User: The target is a helix-turn-helix protein from Gammaproteobacteria: MNNRVQFIEADGRRAFAVVPIDLWDQLSALAEELDDAALYRDAKAADDGVRIPGAVAFAIAAGTHPVKAWREYRGLTQDALIERVGISKPFLSQIETGKRRFGAATLRALADALGVTADDLL
The starting binder is a nanobody (VHH): EVQLVESGGGVVQPGGSLRLSCVASRITVRDNLMAWYRQTPGNQRDWLATIADGDPLQYADSVKGRFTVSRDNAKNTVYLQMNSLRPEDTALYYCRDNYRGYWGQGTLVTVSS

Predicted structure:
Amino acid sequence: MNNRVQFIEADGRRAFAVVPIDLWDQLSALAEELDDAALYRDAKAADDGVRIPGAVAFAIAAGTHPVKAWREYRGLTQDALIERVGISKPFLSQIETGKRRFGAATLRALADALGVTADDLL
Amino acid sequence: EVQLVESGGGVVQPGGSLRLSCVASRITVRDNLMAWYRQTPGNQRDWLATIADGDPLQYADSVKGRFTVSRDNAKNTVYLQMNSLRPEDTALYYCRDNYRGYWGQGTLVTVSS
Repeated sequence: MNNRVQFIEADGRRAFAVVPIDLWDQLSALAEELDDAALYRDAKAADDGVRIPGAVAFAIAAGTHPVKAWREYRGLTQDALIERVGISKPFLSQIETGKRRFGAATLRALADALGVTADDLL
Repeated sequence: EVQLVESGGGVVQPGGSLRLSCVASRITVRDNLMAWYRQTPGNQRDWLATIADGDPLQYADSVKGRFTVSRDNAKNTVYLQMNSLRPEDTALYYCRDNYRGYWGQGTLVTVSS
């Protein structure tokens, strides 16, 4: 692997990267082989700079549980989310009303299904 | 790469019992949400049961009271104990890591007289 990547600066910050063509071809080929949904989730999970949409932030500030706020923002019903995550509807309802805590594994599964990080749901 | 290997399927009479096993590699079953699904030809996979630390055991209404999910952390294995089997339980049964979406290859259960 050749790591000779050069940068072009504009306004005192890196604006462009110059990569060897063989590295570019490798990255492009890998990107084309990934599932769009999996690539989207992986990119969001890896980008700690993911910003909370205003609608979600306002809902949480108004007292909506983060799981419910994100589920509704994504346009998902409880029925759609429970099948994806593998939990019962009563359990999800208790989570969303704040009446029940849930474990780390369930937190990660909810975050994955909603396309967010675990921290976004705490 | 995560691998999940299901076993224990077979042919059984109505009212009979089977225990399915799912041996995991490259993940720890204790640390992950592990679930069982089943699929009949031409249909979507249906969620059946889930085991995850810190949560109560979860079951679909269609199997509650008849199926029990459990695990053995030392063997890194998840189990599905199936009792009072019915012909409609005939399906390909899958183990899944519901965080990353990994599936096993499935084990066939046939319930017939």
Where do they meet?

Reply: The site spans target helix residues, including E83 to V85, F91, A105, T106, R108 and D112, and the loop stretches G86 to S88 and R100 to G103. The nanobody uses all three CDR loops, plus framework residues such as Y37 and W47. Numbering is sequential along each chain, not an antibody scheme.

All structures and binding changes here are computed, not measured. Each trial makes one swap in the parent sequence, meaning the best design so far.

User: Is the G54->D variant predicted to be the better binder?

Reply: No, it is predicted to be comparable. Binder G54, in CDR2, only grazes target G103, and aspartate finds no lasting contact. The parent sequence stays as it is.

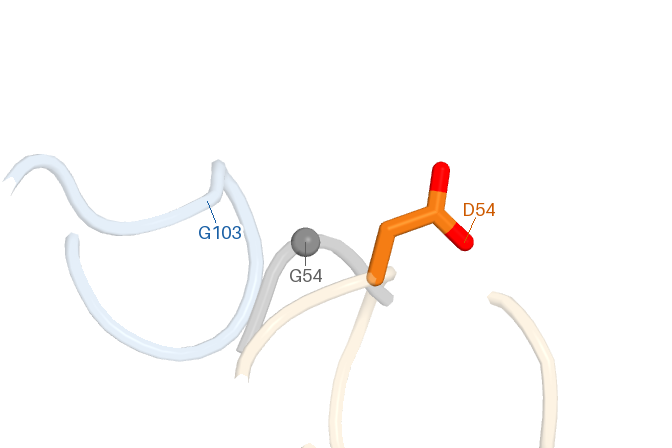
G54->D near target G103, with the old side chain in gray, the new one in orange and the target in blue. These views use one predicted model apiece and draw its polar contacts as dashes; the discussion ignores those that don't recur across predictions.

User: Does N98->V improve the predicted affinity?

Reply: No, predicted affinity drops. Binder N98, in CDR3, rests against target V85 and hydrogen-bonds to its backbone. Valine's side chain cannot make that bond, a plausible cause, though the variant has no reliable pose to inspect.

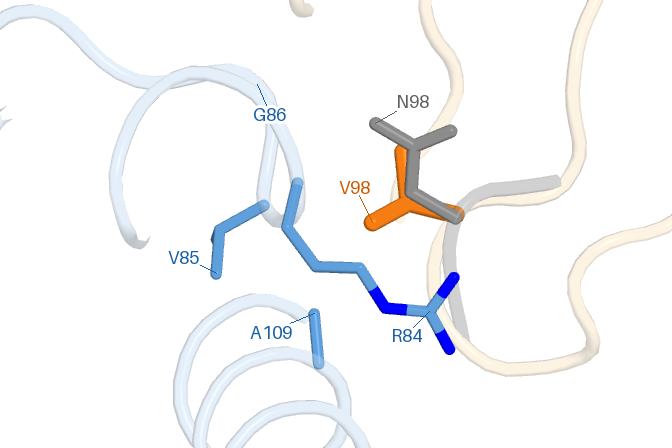
N98->V laid onto the earlier design's pose, with target R84, V85, G86 and A109.

User: Is modelled binding diminished in the N98->F variant?

Reply: Yes, it is predicted to be diminished. Phenylalanine offers more surface for packing against target V85, yet its placement is uncertain. Both a small and a large hydrophobic residue fall short, suggesting that asparagine's polar amide is what counts.

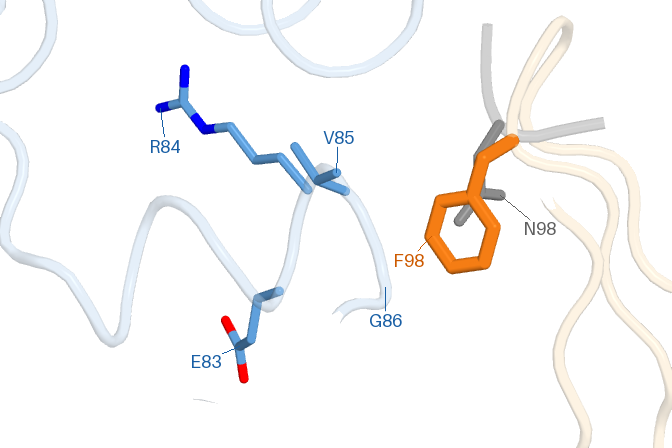
N98->F beside target E83, R84, V85 and G86.

User: Does D55->W help or hurt?

Reply: It is predicted to hurt. Binder D55, in CDR2, lies against target F91 and F102 and hydrogen-bonds to T106 and the backbone of G103. Tryptophan gives no dependable pose; its large ring probably cannot replace a compact hydrogen-bond acceptor.

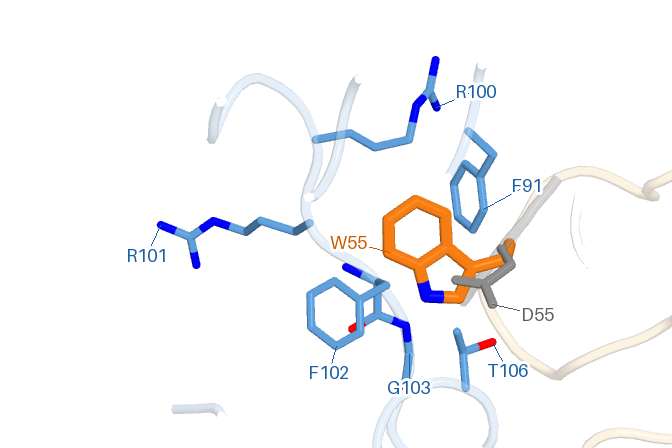
D55->W laid onto the earlier design's pose, with target F91, R100 to G103 and T106.

User: Is L33->T predicted to make a better binder?

Reply: No, it is predicted to be worse. Binder L33, in CDR1, nestles against target A105 and T106. Shorter, more polar threonine may cover that helix surface less well, but its contacts cannot be assigned with confidence.

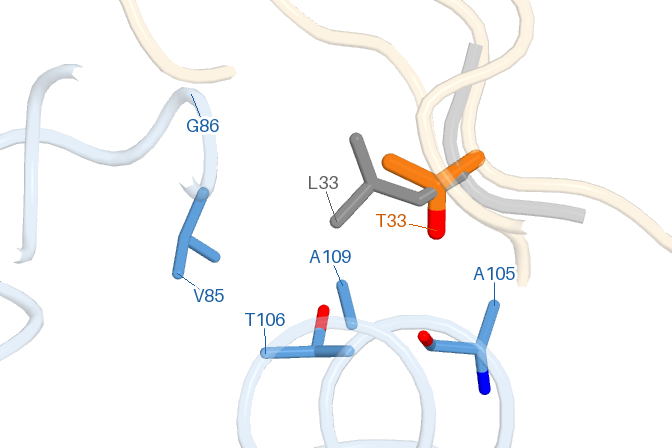
L33->T with target V85, G86, A105, T106 and A109.

User: Tell me whether L33->K improves the computed affinity.

Reply: No, computed affinity drops, and the binding geometry is unclear. Lysine has the length threonine lacks, but brings a charge to where leucine meets target A105 and T106. This patch seems to prefer a nonpolar partner.

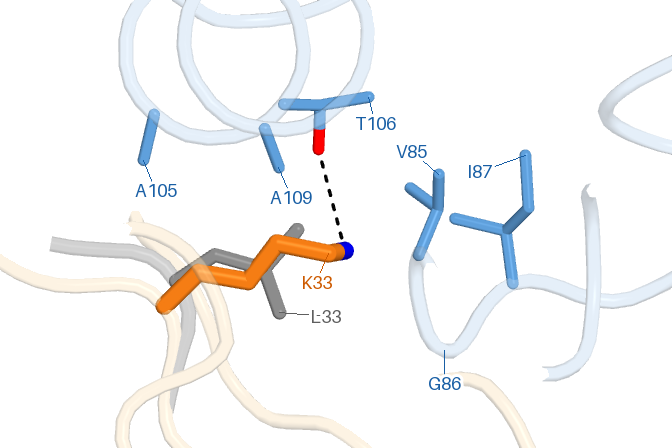
L33->K with target V85 to I87, A105, T106 and A109.

User: Is predicted binding diminished with D53->E?

Reply: No, it is undiminished in the prediction. Binder D53, in CDR2, only brushes target G103 and A104, and glutamate just brushes G103. Lengthening an acid at the interface's edge appears to matter little, and the parent sequence keeps D53.

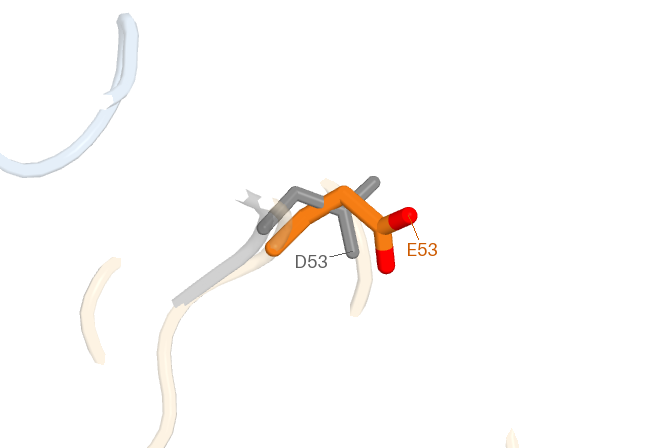
D53->E, with no target residue close enough to be drawn.

User: Does D55->Q help or hurt?

Reply: It hurts predicted binding. Glutamine can form hydrogen bonds, but it is longer than aspartate and neutral, so it may be a poor match for target G103 and T106. With no trustworthy pose, that remains an inference.

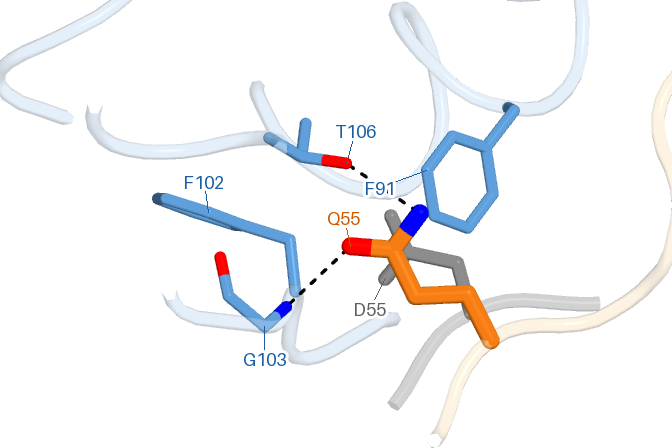
D55->Q with target F91, F102, G103 and T106.

User: Is the D55->R variant expected to bind better?

Reply: No, it is expected to bind worse. Arginine replaces a short, negative acceptor with a long, positive donor, probably ill-suited to aspartate's bonds with target G103 and T106. The prediction does not settle where it sits.

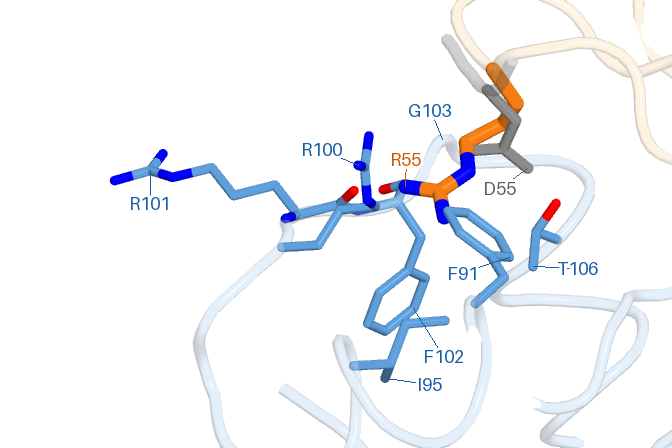
D55->R laid onto the earlier design's pose, with target F91, I95, R100 to G103 and T106.

User: Does Y99->G improve the modelled affinity?

Reply: Yes, modelled affinity improves, and the swap enters the parent sequence. Binder Y99, in CDR3, leans on target R108 and D112, whereas glycine only skims A109 and D112. The contacts alone do not explain the gain. Removing the ring may relieve crowding or let the loop take a more favorable shape.

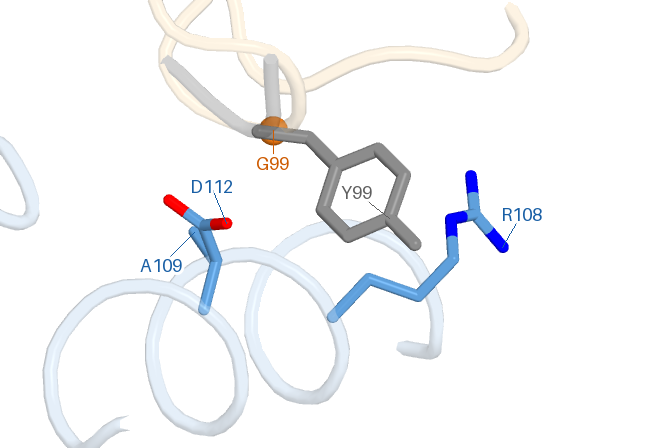
Y99->G with target R108, A109 and D112.

User: Is computed binding diminished in the L33->I variant?

Reply: Yes, computed binding is diminished. Isoleucine matches leucine in size and is also hydrophobic, but it branches nearer the backbone. The variant cannot be placed reliably, which hints that leucine's fit against target A105 and T106 depends on shape too.

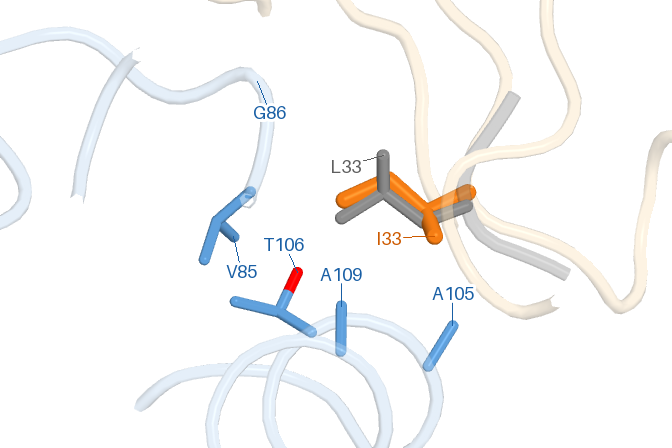
L33->I with target V85, G86, A105, T106 and A109.

User: Does D55->S help or hurt?

Reply: It is predicted to hurt badly. In the current parent sequence, D55 touches target F91 and bonds to T106 and the G103 backbone. Serine leaves the pose in doubt. Being small and polar is apparently not enough without aspartate's reach or charge.

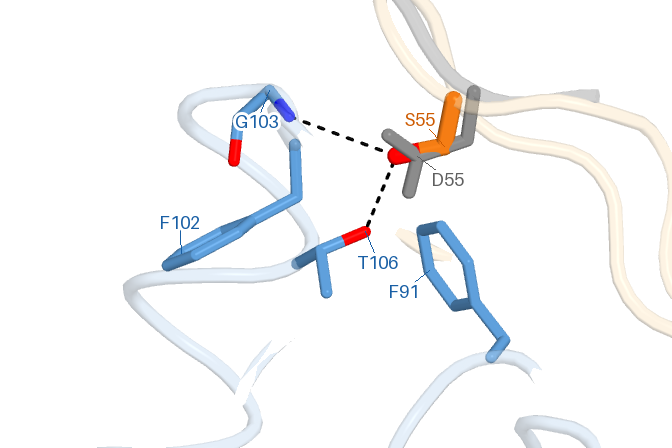
D55->S with target F91, F102, G103 and T106.

User: Is the N32->D variant predicted to be the better binder?

Reply: Yes, it is predicted to be better, and the swap is carried forward. Binder N32, in CDR1, hardly reaches target A105 and R108, while aspartate forms a salt bridge with R108. Adding a complementary charge with almost no change in shape likely accounts for the gain, even though binder N98 loses its packing against target V85.

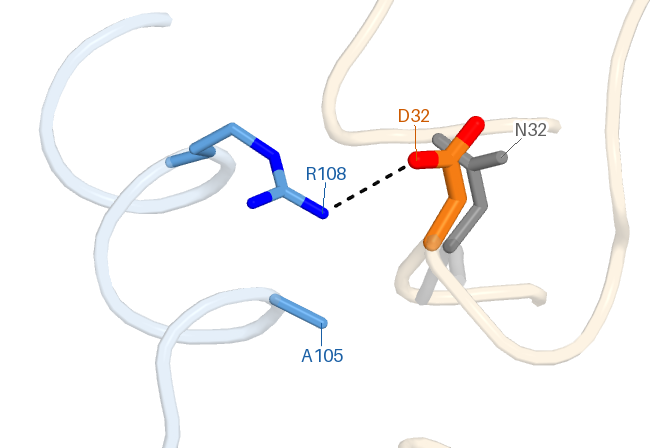
N32->D with target A105 and R108.

User: Tell me whether T50->S improves the predicted affinity.

Reply: Yes, predicted affinity improves, so S50 joins the parent sequence. Binder T50, in CDR2, presses against target G86 and hydrogen-bonds to its backbone. Serine keeps the bond without the packing, and binder L33 loses its packing against target A105. Those losses do not explain an improvement; perhaps the hydroxyl sits more comfortably without threonine's methyl group.

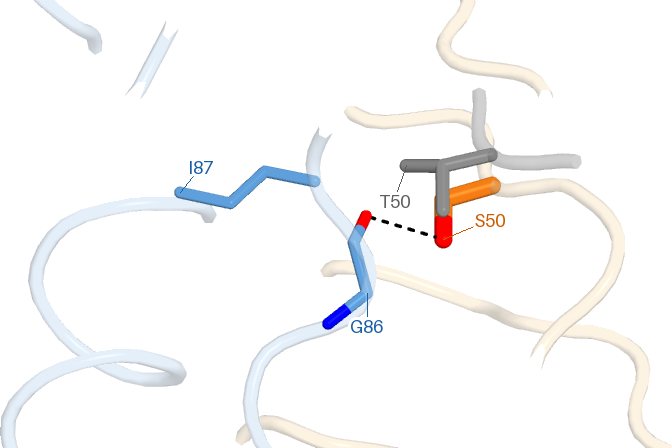
T50->S with target G86 and I87.

User: Is modelled binding diminished with D55->A?

Reply: Yes, modelled binding is greatly diminished. Alanine still meets target F91, but loses the F102 contact and the hydrogen bonds to G103 and T106. Together with the other swaps here, this points to the precisely placed carboxylate as an anchor.

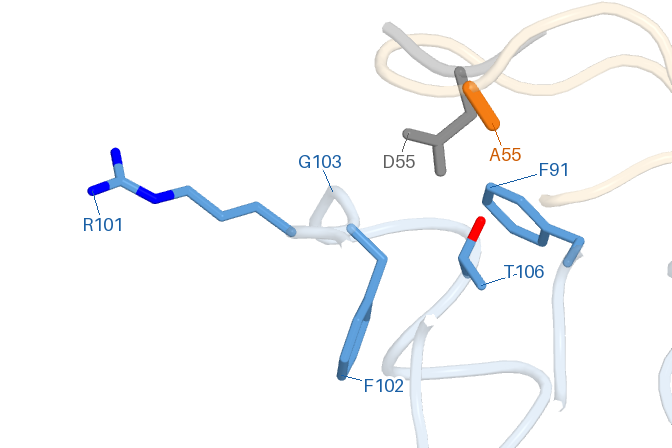
D55->A with target F91, R101, F102, G103 and T106.

User: Does Q58->N help or hurt?

Reply: It hurts, by the prediction. Binder Q58, in CDR2, lies along target I87 and F91 and hydrogen-bonds to both the side chain and backbone of S88. Asparagine retains everything except the F91 contact, so glutamine's extra methylene probably matters for reaching that ring.

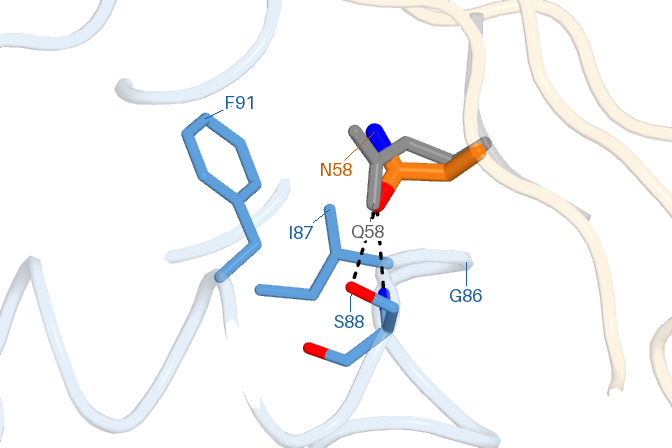
Q58->N with target G86, I87, S88 and F91.

User: Is G99->M expected to give a better binder?

Reply: No, it is expected to be worse. Binder G99 makes only glancing contact with target R108, A109 and D112. Methionine packs against target A105 and R108, and binder L33 shifts from target A109 to A105. Meanwhile, target R108 loses both its salt bridge with binder D32 and its hydrogen bond to the backbone of binder D31. The new packing seems to cost more valuable polar contacts.

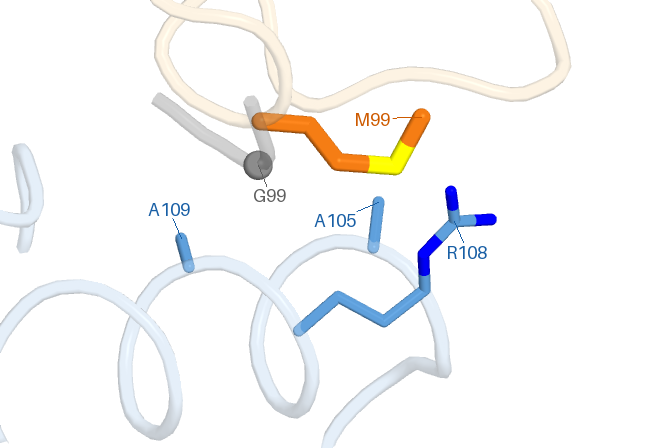
G99->M with target A105, R108 and A109.

User: Does A52->V improve the computed affinity?

Reply: No, computed affinity drops sharply. Binder A52, in CDR2, scarcely meets target A105 and T106, while valine packs against A105. That added contact does not account for the drop, though a branched side chain may be too bulky for the gap.

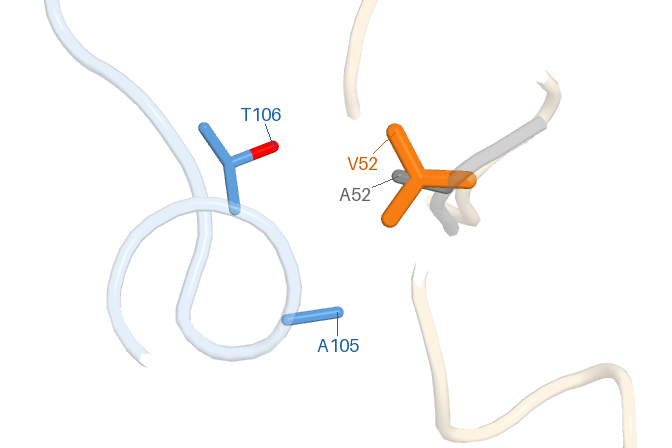
A52->V with target A105 and T106.

User: Is predicted binding diminished in the P56->L variant?

Reply: Yes, it is predicted to be much diminished. Leucine touches target F91, just as binder P56 does, but its CDR2 neighbors change partners. Binder D55 loses its packing with target F91 and F102 and its bond to the G103 backbone. Binder D53 gains bonds to the backbone of target A104 and A105 and packs against A105, apparently without compensating. Proline's rigidity probably holds the loop so that D55 can engage.

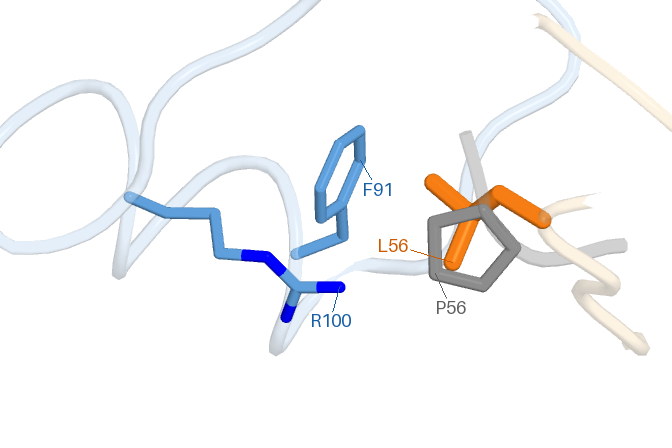
P56->L with target F91 and R100.

User: Which design comes out best overall?

Reply: The one carrying N32->D, T50->S and Y99->G: EVQLVESGGGVVQPGGSLRLSCVASRITVRDDLMAWYRQTPGNQRDWLASIADGDPLQYADSVKGRFTVSRDNAKNTVYLQMNSLRPEDTALYYCRDNGRGYWGQGTLVTVSS

It is predicted to bind far better than the starting nanobody, and its interface is modelled with confidence.

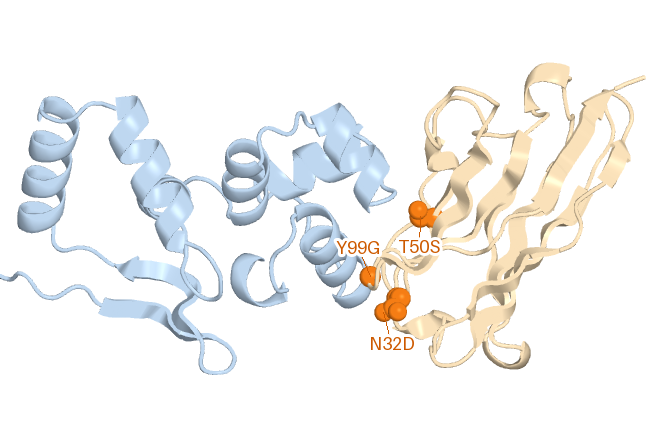
The whole final complex, with the target in pale blue, the binder in pale orange and the side chains that differ from the start as orange spheres.

User: What does this target want from a binder?

Reply: In CDR2, the predictions favor aspartate at 55, bonding to target G103 and T106 beside F91 and F102; every replacement tried fares worse. They also favor proline at binder 56, probably for loop shape, and glutamine at 58, long enough to span target S88 and F91. Serine suits binder 50, offering a small hydroxyl to the backbone of target G86.

In CDR1, they favor aspartate at 32 to pair with target R108, which also bonds to the backbone of binder D31, and leucine at 33 against target A109. In CDR3, they favor asparagine at 98, bonding to the backbone of target R84 and V85, and glycine at 99. Binder R96 forms a salt bridge with target D112, and framework Y37 and W47 engage the target's E83 to S88 stretch, though no trial tests these.

The acidic swaps tried at binder 53 and 54 make little predicted difference. The changes to avoid are added bulk at binder 52 or 99, hydrophobic residues at 98, polar or β-branched residues at 33, a shorter side chain at 58, and anything that pulls D55 from its partners.